Side-chain replacements in a nanobody against a Vibrio tetratricopeptide repeat protein

The starting design is a nanobody modelled against a mostly helical face near the N-terminus of its target, a tetratricopeptide repeat protein from Vibrio.

Target sequence, possibly a single domain: MDNVEFHLAKAVIHYLSEEYADAESIFEKLSSDGNLEGRYHLASMHILSLTSKSSVRKGIELYQSAAESGHVNSQVELGNIYYEDIYRRPNLKKAKHWFARSPHIMINI

Starting binder: QVQLQESGGGLVQPGGSLRLSCIASGRTDDIDAMGWFRQVPGKERTFVSGILIESGSTYYVNSVKGRFTISRDRAKNTVYLQMNSLKPEDTAVYYCAANLDDDEDLYWGQGTQVTVSS

A model of the two together, with the target as the first chain:
Amino acid sequence: MDNVEFHLAKAVIHYLSEEYADAESIFEKLSSDGNLEGRYHLASMHILSLTSKSSVRKGIELYQSAAESGHVNSQVELGNIYYEDIYRRPNLKKAKHWFARSPHIMINI
Amino acid sequence: QVQLQESGGGLVQPGGSLRLSCIASGRTDDIDAMGWFRQVPGKERTFVSGILIESGSTYYVNSVKGRFTISRDRAKNTVYLQMNSLKPEDTAVYYCAANLDDDEDLYWGQGTQVTVSS
Repeated sequence: MDNVEFHLAKAVIHYLSEEYADAESIFEKLSSDGNLEGRYHLASMHILSLTSKSSVRKGIELYQSAAESGHVNSQVELGNIYYEDIYRRPNLKKAKHWFARSPHIMINI
Repeated sequence: QVQLQESGGGLVQPGGSLRLSCIASGRTDDIDAMGWFRQVPGKERTFVSGILIESGSTYYVNSVKGRFTISRDRAKNTVYLQMNSLKPEDTAVYYCAANLDDDEDLYWGQGTQVTVSS
């Protein structure tokens, strides 16, 4: 039990209410404190371009940081990004690397 | 400083309902959000539901969605948790929590016991 769950919930409430600047501020604090779930959500907001501060490059960097620390959903999202060429040319080597580190998630190619 | 007082816990049969209340006093105008946690003996306290006081917007963990409803009465500085379709796994001490606008730390109530048993 800790304050992290409470503040994550506040950020999610803001996000679902389309109050993206407020959600971003909370996720930034959580990410800077090392919380991987907060970092994952912050990365997602960057990828989806939800605020004027959003950047695909920053979103990928945040996903990568969380994925390297073992955050499973970040590993999956990073693999999807490199496989589907959503934001750059496909990089199947990097996609395979991150999918392989996820707990045995089967991806149909 | 904010003080929180829970009430409404008790013993109910599976499928039953209870309504928890949490009354806030002190710096109540500065409360940003309130919520409910629960703790089973020997386990960590876990988040259940929250509400932003200004907007009334709510959040629920998946295990209680559709069964629990959080609400607030700003005039009474009170937050409620309506618990329907209760299951034995809902048995816990339920704690009210709040944060203030300028503070990330939480204020806690003393807890109220909810027991769901045949």

Numbering runs sequentially along each chain and follows no antibody scheme. Binder Ala33, Phe37, Asn99 and Leu106 gather around target Phe6, while binder Phe47, Leu52 and Tyr59 cover the target's helix from Glu5 to His14. Binder Asp32 and Glu104 form salt bridges with target Lys10 and Lys29, respectively.

All structures and outcomes here are computed, not measured. Each round makes one replacement in the working design, the best binder so far, and is compared with it.

1. Problem: Is the predicted effect of Leu106Glu on affinity positive, negative or null? Solution: Strongly negative. Leu106, in CDR3, rests against target Asn3 and Phe6, whereas the glutamate variant cannot be placed reliably on the target. A charged group is probably a poor substitute for leucine's close hydrophobic fit beside the aromatic ring. Leucine stays.

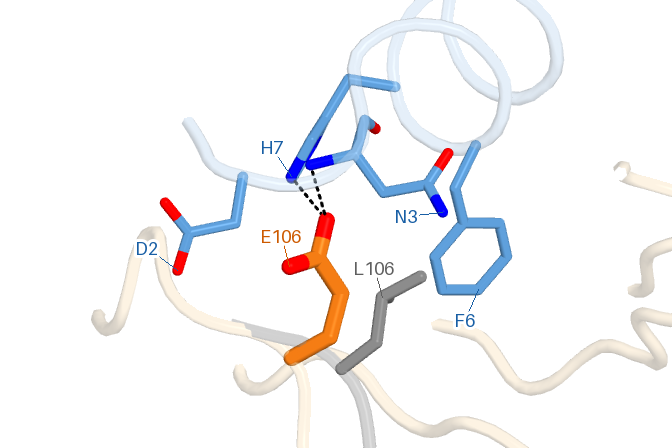
Leu106Glu near target Asp2, Asn3, Phe6 and His7, with the old side chain gray, the new one orange and target residues blue. Only one of the repeated predictions is pictured each time, with dashes for its possible hydrogen bonds; the text goes by what most predictions agree on, which may be fewer bonds.

2. Problem: Is the binder predicted to bind better with Thr58Ile? Solution: No, worse. Either side chain at this CDR2 position only grazes target Ile13, so the added hydrocarbon gains nothing. Binder Leu52 also loses its packing against target Lys10, which suggests an indirect cost through a shift of the loop. Threonine is kept.

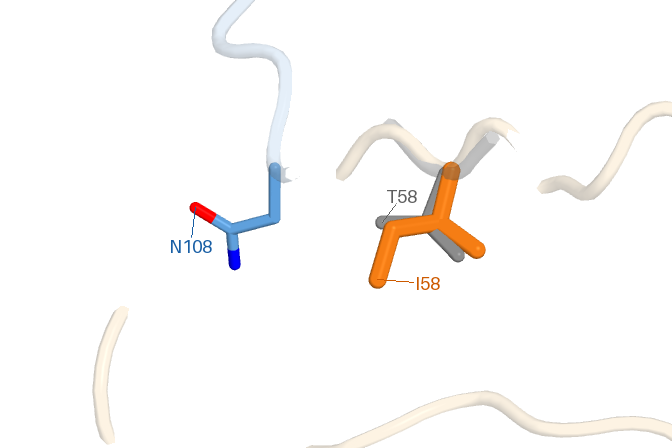
Thr58Ile with target Asn108, the old binder overlaid on the new pose.

3. Problem: What does Tyr59Asp do to complex formation? Solution: Complex formation is predicted to be disfavoured. The CDR2 tyrosine lies across target Ala9, Val12 and Ile13, but aspartate reaches only Ile13. Binder Ser57 gains a hydrogen bond to target Ser17, and binder Glu104 is no longer close to the like-charged target Asp33. These changes apparently cannot make up for uncovering a nonpolar patch, and tyrosine remains.

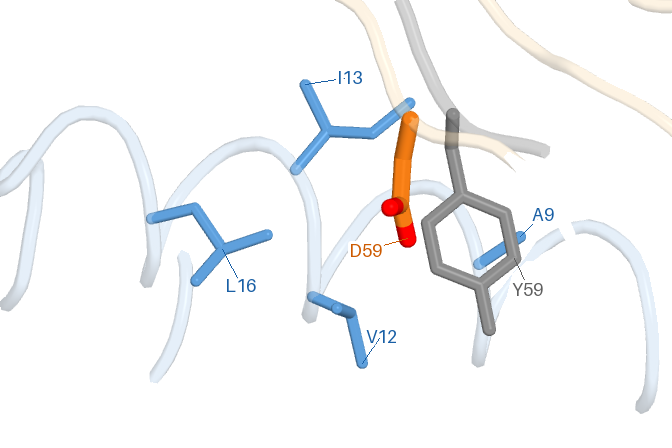
Tyr59Asp beside target Ala9, Val12, Ile13 and Leu16.

4. Problem: Which way does predicted affinity move with Leu52Phe? Solution: Sharply downward. Leu52, in CDR2, nestles against target Lys10, Ile13 and His14, and with phenylalanine no dependable pose emerges. Both residues are hydrophobic, so the likely trouble is shape: a larger, rigid ring where a branched chain fits. The working design is unchanged.

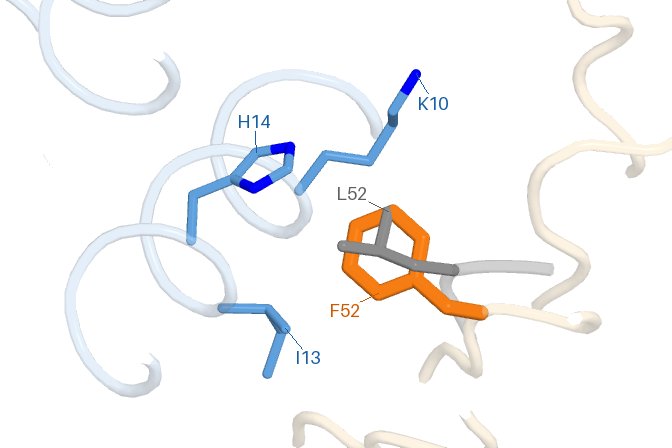
Leu52Phe beside target Lys10, Ile13 and His14.

5. Problem: Is the computed effect of Asp30Ser on affinity positive, negative or null? Solution: Essentially null. Neither residue at this CDR1 position makes lasting contact with the target, which may explain why the charge is dispensable. Binder Arg45 comes to rest against target Asp2, without evident benefit. The replacement is not carried forward.

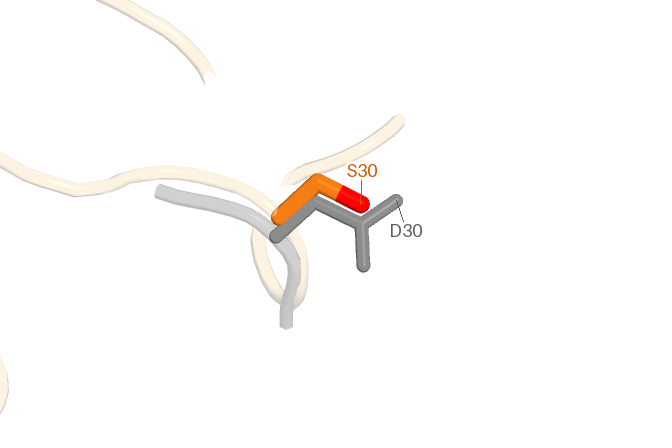
Asp30Ser, with no target residue near enough to be drawn.

6. Problem: Should the binder hold the target better with Ser57Lys? Solution: Yes, it is predicted to bind better. The short CDR2 serine merely brushes target Ile13 and Ser17. Lysine lies against Ser17, hydrogen-bonds to it and forms a salt bridge with Glu19, in a target loop. Its length and positive charge seem to bring an unused acidic partner within reach. Lys57 joins the working design.

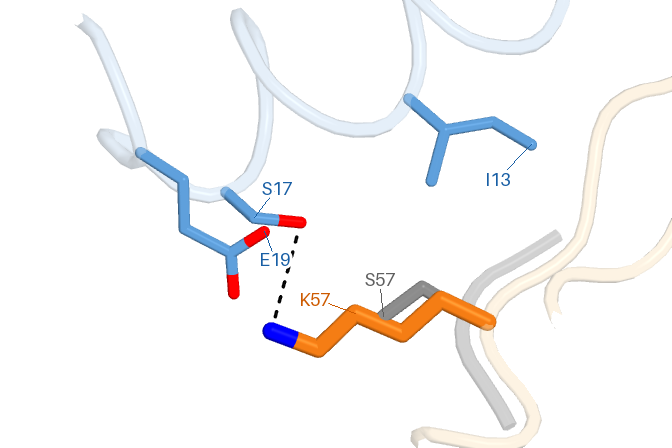
Ser57Lys near target Ile13, Ser17 and Glu19.

7. Problem: How does Asp32Ser affect complex formation? Solution: Complex formation is predicted to be strongly disfavoured. Asp32, in CDR1, pairs with target Lys10, and the serine variant has no convincing placement. A neutral hydroxyl cannot replace a carboxylate in a salt bridge, so this charge pair may anchor the interface. Aspartate stays.

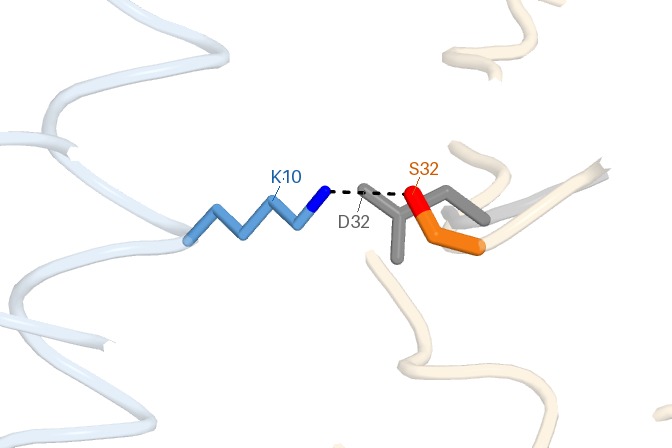
Asp32Ser beside target Lys10.

8. Problem: In which direction does modelled affinity move with Glu104Val? Solution: Downward. Valine at this CDR3 position keeps the backbone hydrogen bond to target His7, shows another to Asn3 and still leans on Lys29. It removes the like-charge pairing with target Asp33, but also the salt bridge with Lys29. That attraction appears to be worth more than the repulsion costs, and glutamate is retained.

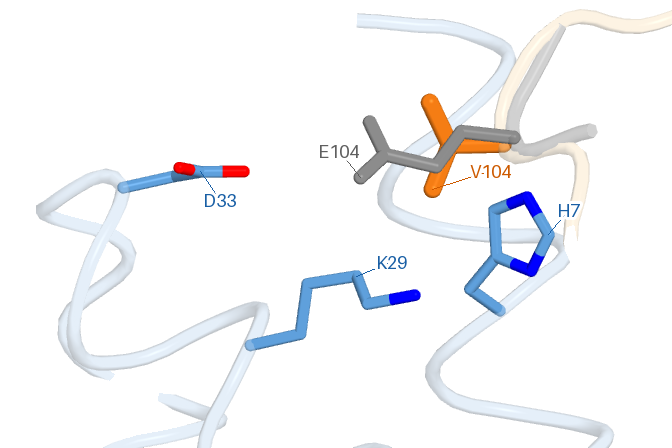
Glu104Val near target His7, Lys29 and Asp33.

9. Problem: Is the expected effect of Asp105Tyr on affinity positive, negative or null? Solution: Negative. The CDR3 aspartate just skims target Asn3, and tyrosine finds no steady partner. Binder Asn99 gains a hydrogen bond to target Lys10 but stops packing on His7, and a salt bridge that the working design now makes between binder Arg45 and target Asp2 disappears. The cost is therefore probably indirect. Asp105 remains.

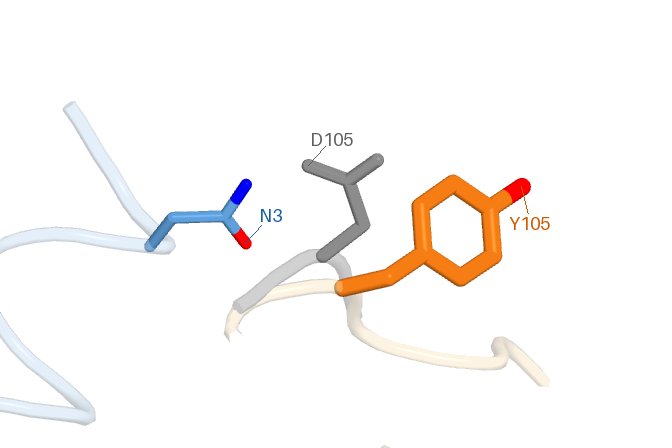
Asp105Tyr near target Asn3.

10. Problem: Does Tyr59Asn improve predicted binding? Solution: No, it makes it worse. Asparagine hydrogen-bonds to the backbone of target Ala9 and touches Ile13, but gives up tyrosine's packing on Ala9 and Val12. Since neutral asparagine and charged aspartate both fall short, the common cause is likely the loss of the ring's broad surface. Tyrosine is kept.

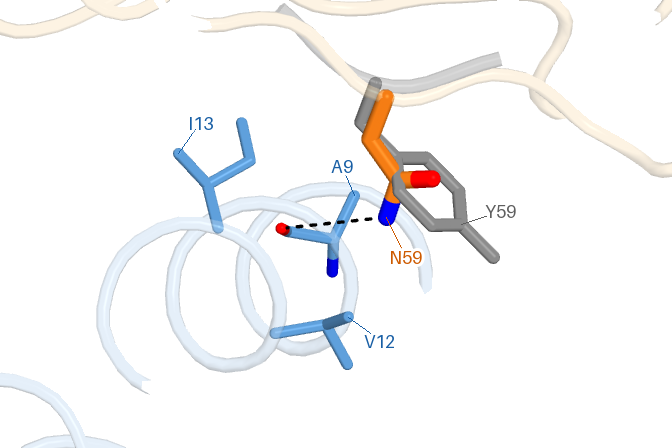
Tyr59Asn beside target Ala9, Val12 and Ile13.

11. Problem: What does Leu52Phe do to complex formation now that Lys57 is present? Solution: It is predicted to disfavour it heavily. Leucine's fit against target Lys10, Ile13 and His14 again gives way to an uncertain pose. The added salt bridge from the same loop does not seem to offset the bulkier ring, and leucine stays.

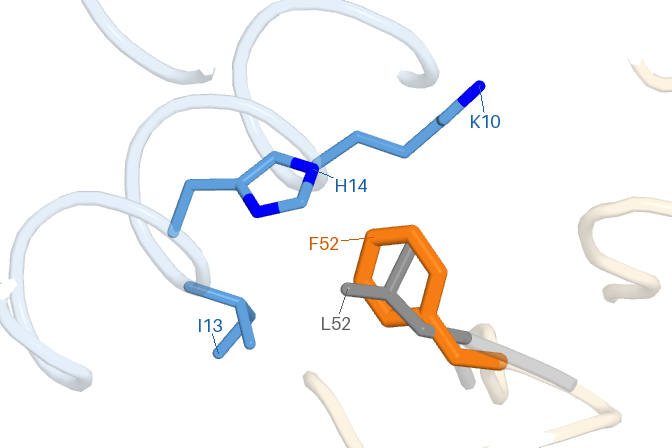
Leu52Phe with target Lys10, Ile13 and His14.

12. Problem: Where does computed affinity go with Asp32Tyr? Solution: Far downward. Tyrosine cannot make aspartate's salt bridge to target Lys10, and the binder has no trustworthy pose. A small neutral residue and a large one fare alike here, pointing to the missing charge more than to size. The replacement is dropped.

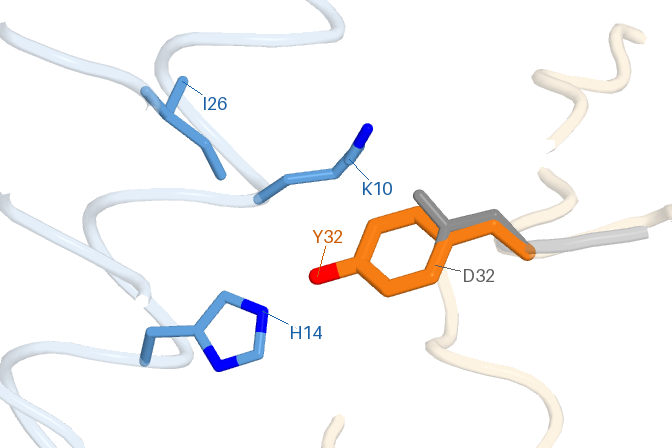
Asp32Tyr overlaid on the earlier design's pose, with target Lys10, His14 and Ile26.

13. Problem: Is the predicted effect of Gly50Val on affinity positive, negative or null? Solution: Positive. Glycine, in CDR2, has no side chain and scarcely meets target Ile13. Valine presses against target Phe6 and Ala9, plausibly filling a gap in the hydrophobic centre of the interface. The gain comes despite the loss of a backbone hydrogen bond between binder Phe47 and target Glu5. Val50 joins Lys57 in the working design.

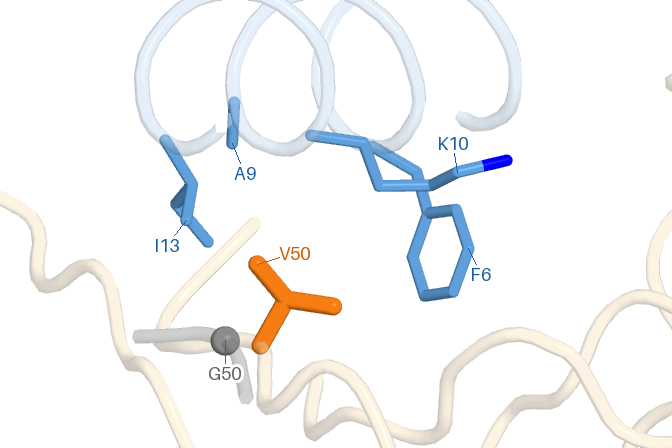
Gly50Val near target Phe6, Ala9, Lys10 and Ile13.

14. Problem: With Val50 in place, is the binder expected to bind better with Asp32Ser? Solution: No, much worse. The salt bridge to target Lys10 is removed, and once more the complex cannot be modelled with confidence. Extra hydrophobic packing apparently does not substitute for this charge pair. Aspartate is retained.

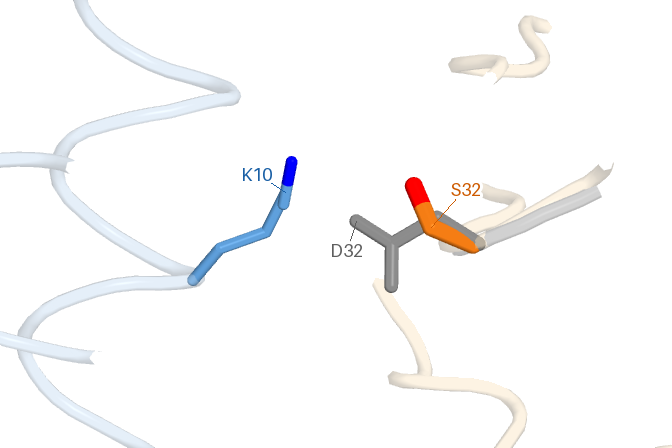
Asp32Ser overlaid on the earlier design's pose, with target Lys10.

15. Problem: What follows for complex formation from Leu106Tyr? Solution: It is predicted to be strongly disfavoured. Tyrosine keeps leucine's contacts with target Asn3 and Phe6 and adds packing and a hydrogen bond to His7. Binder Phe47 and Asn99 also gain hydrogen bonds, to target Glu5 and Lys10 respectively. However, His7 loses its packing with binder Asn99 and its backbone hydrogen bond with binder Glu104. The ring may crowd its CDR3 neighbours, though the contacts do not explain so large a drop. Leucine stays.

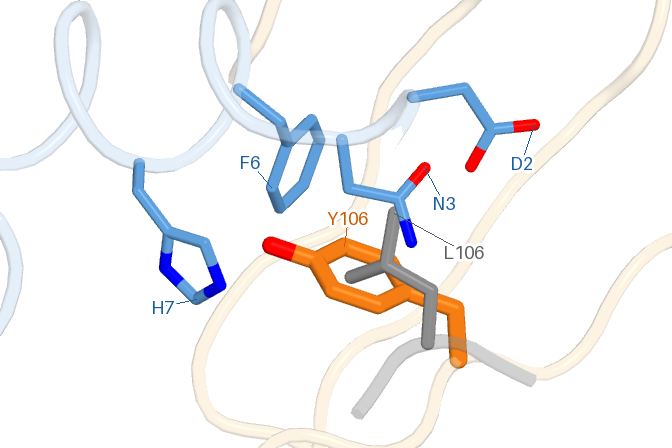
Leu106Tyr near target Asp2, Asn3, Phe6 and His7.

16. Problem: Which way does expected affinity move with Leu106Gly? Solution: Steeply downward. Glycine loses leucine's contact with target Phe6 and hardly reaches Asn3. Binder Phe37 and Arg45 release target Asp2, and binder Phe47 leaves Phe6. New packing of binder Val50, Tyr59 and Trp108 on target Ile13, Leu16 and Met1, respectively, suggests a shifted pose. Together with glutamate and tyrosine, this implies that the site needs both leucine's size and its nonpolar character. Leucine is kept.

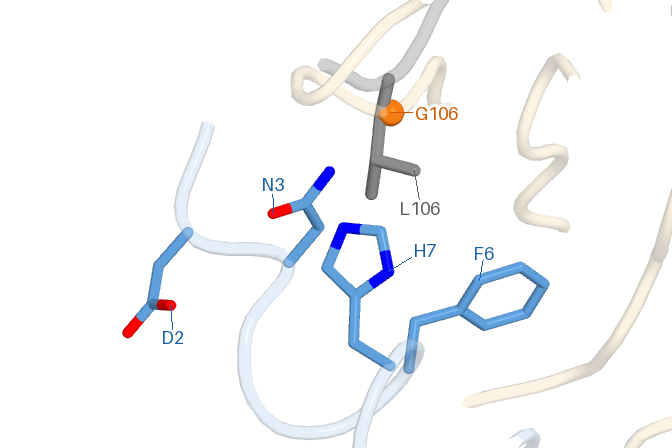
Leu106Gly near target Asp2, Asn3, Phe6 and His7.

The best design carries Gly50Val and Ser57Lys. It is predicted to bind far better than the starting design, with moderate confidence in the modelled interface.

Final binder: QVQLQESGGGLVQPGGSLRLSCIASGRTDDIDAMGWFRQVPGKERTFVSVILIESGKTYYVNSVKGRFTISRDRAKNTVYLQMNSLKPEDTAVYYCAANLDDDEDLYWGQGTQVTVSS

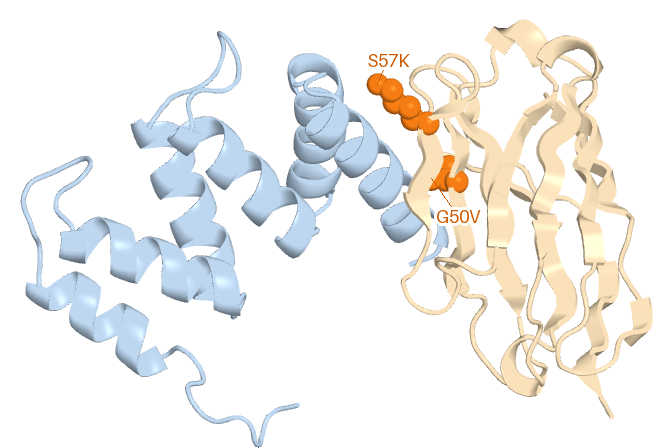
The whole final complex, with the target pale blue, the binder pale orange and the side chains that differ from the start as orange spheres.

For this target, the predictions favour close hydrophobic cover of Phe6, Ala9, Val12 and Ile13. On the binder, that means valine over glycine at 50, leucine at 52 and 106, and a broad tyrosine ring at 59. They also favour complementary charges around that patch: binder Asp32 for target Lys10, Lys57 for Glu19 and Glu104 for Lys29, with the framework's Arg45 meeting Asp2 in the final model.

They argue against removing the negative charge at binder 32 or 104, putting small polar residues at 59, and placing phenylalanine at 52 or glycine, glutamate or tyrosine at 106. Added bulk at 58 and 105, which hardly meet the target, is also predicted to weaken binding.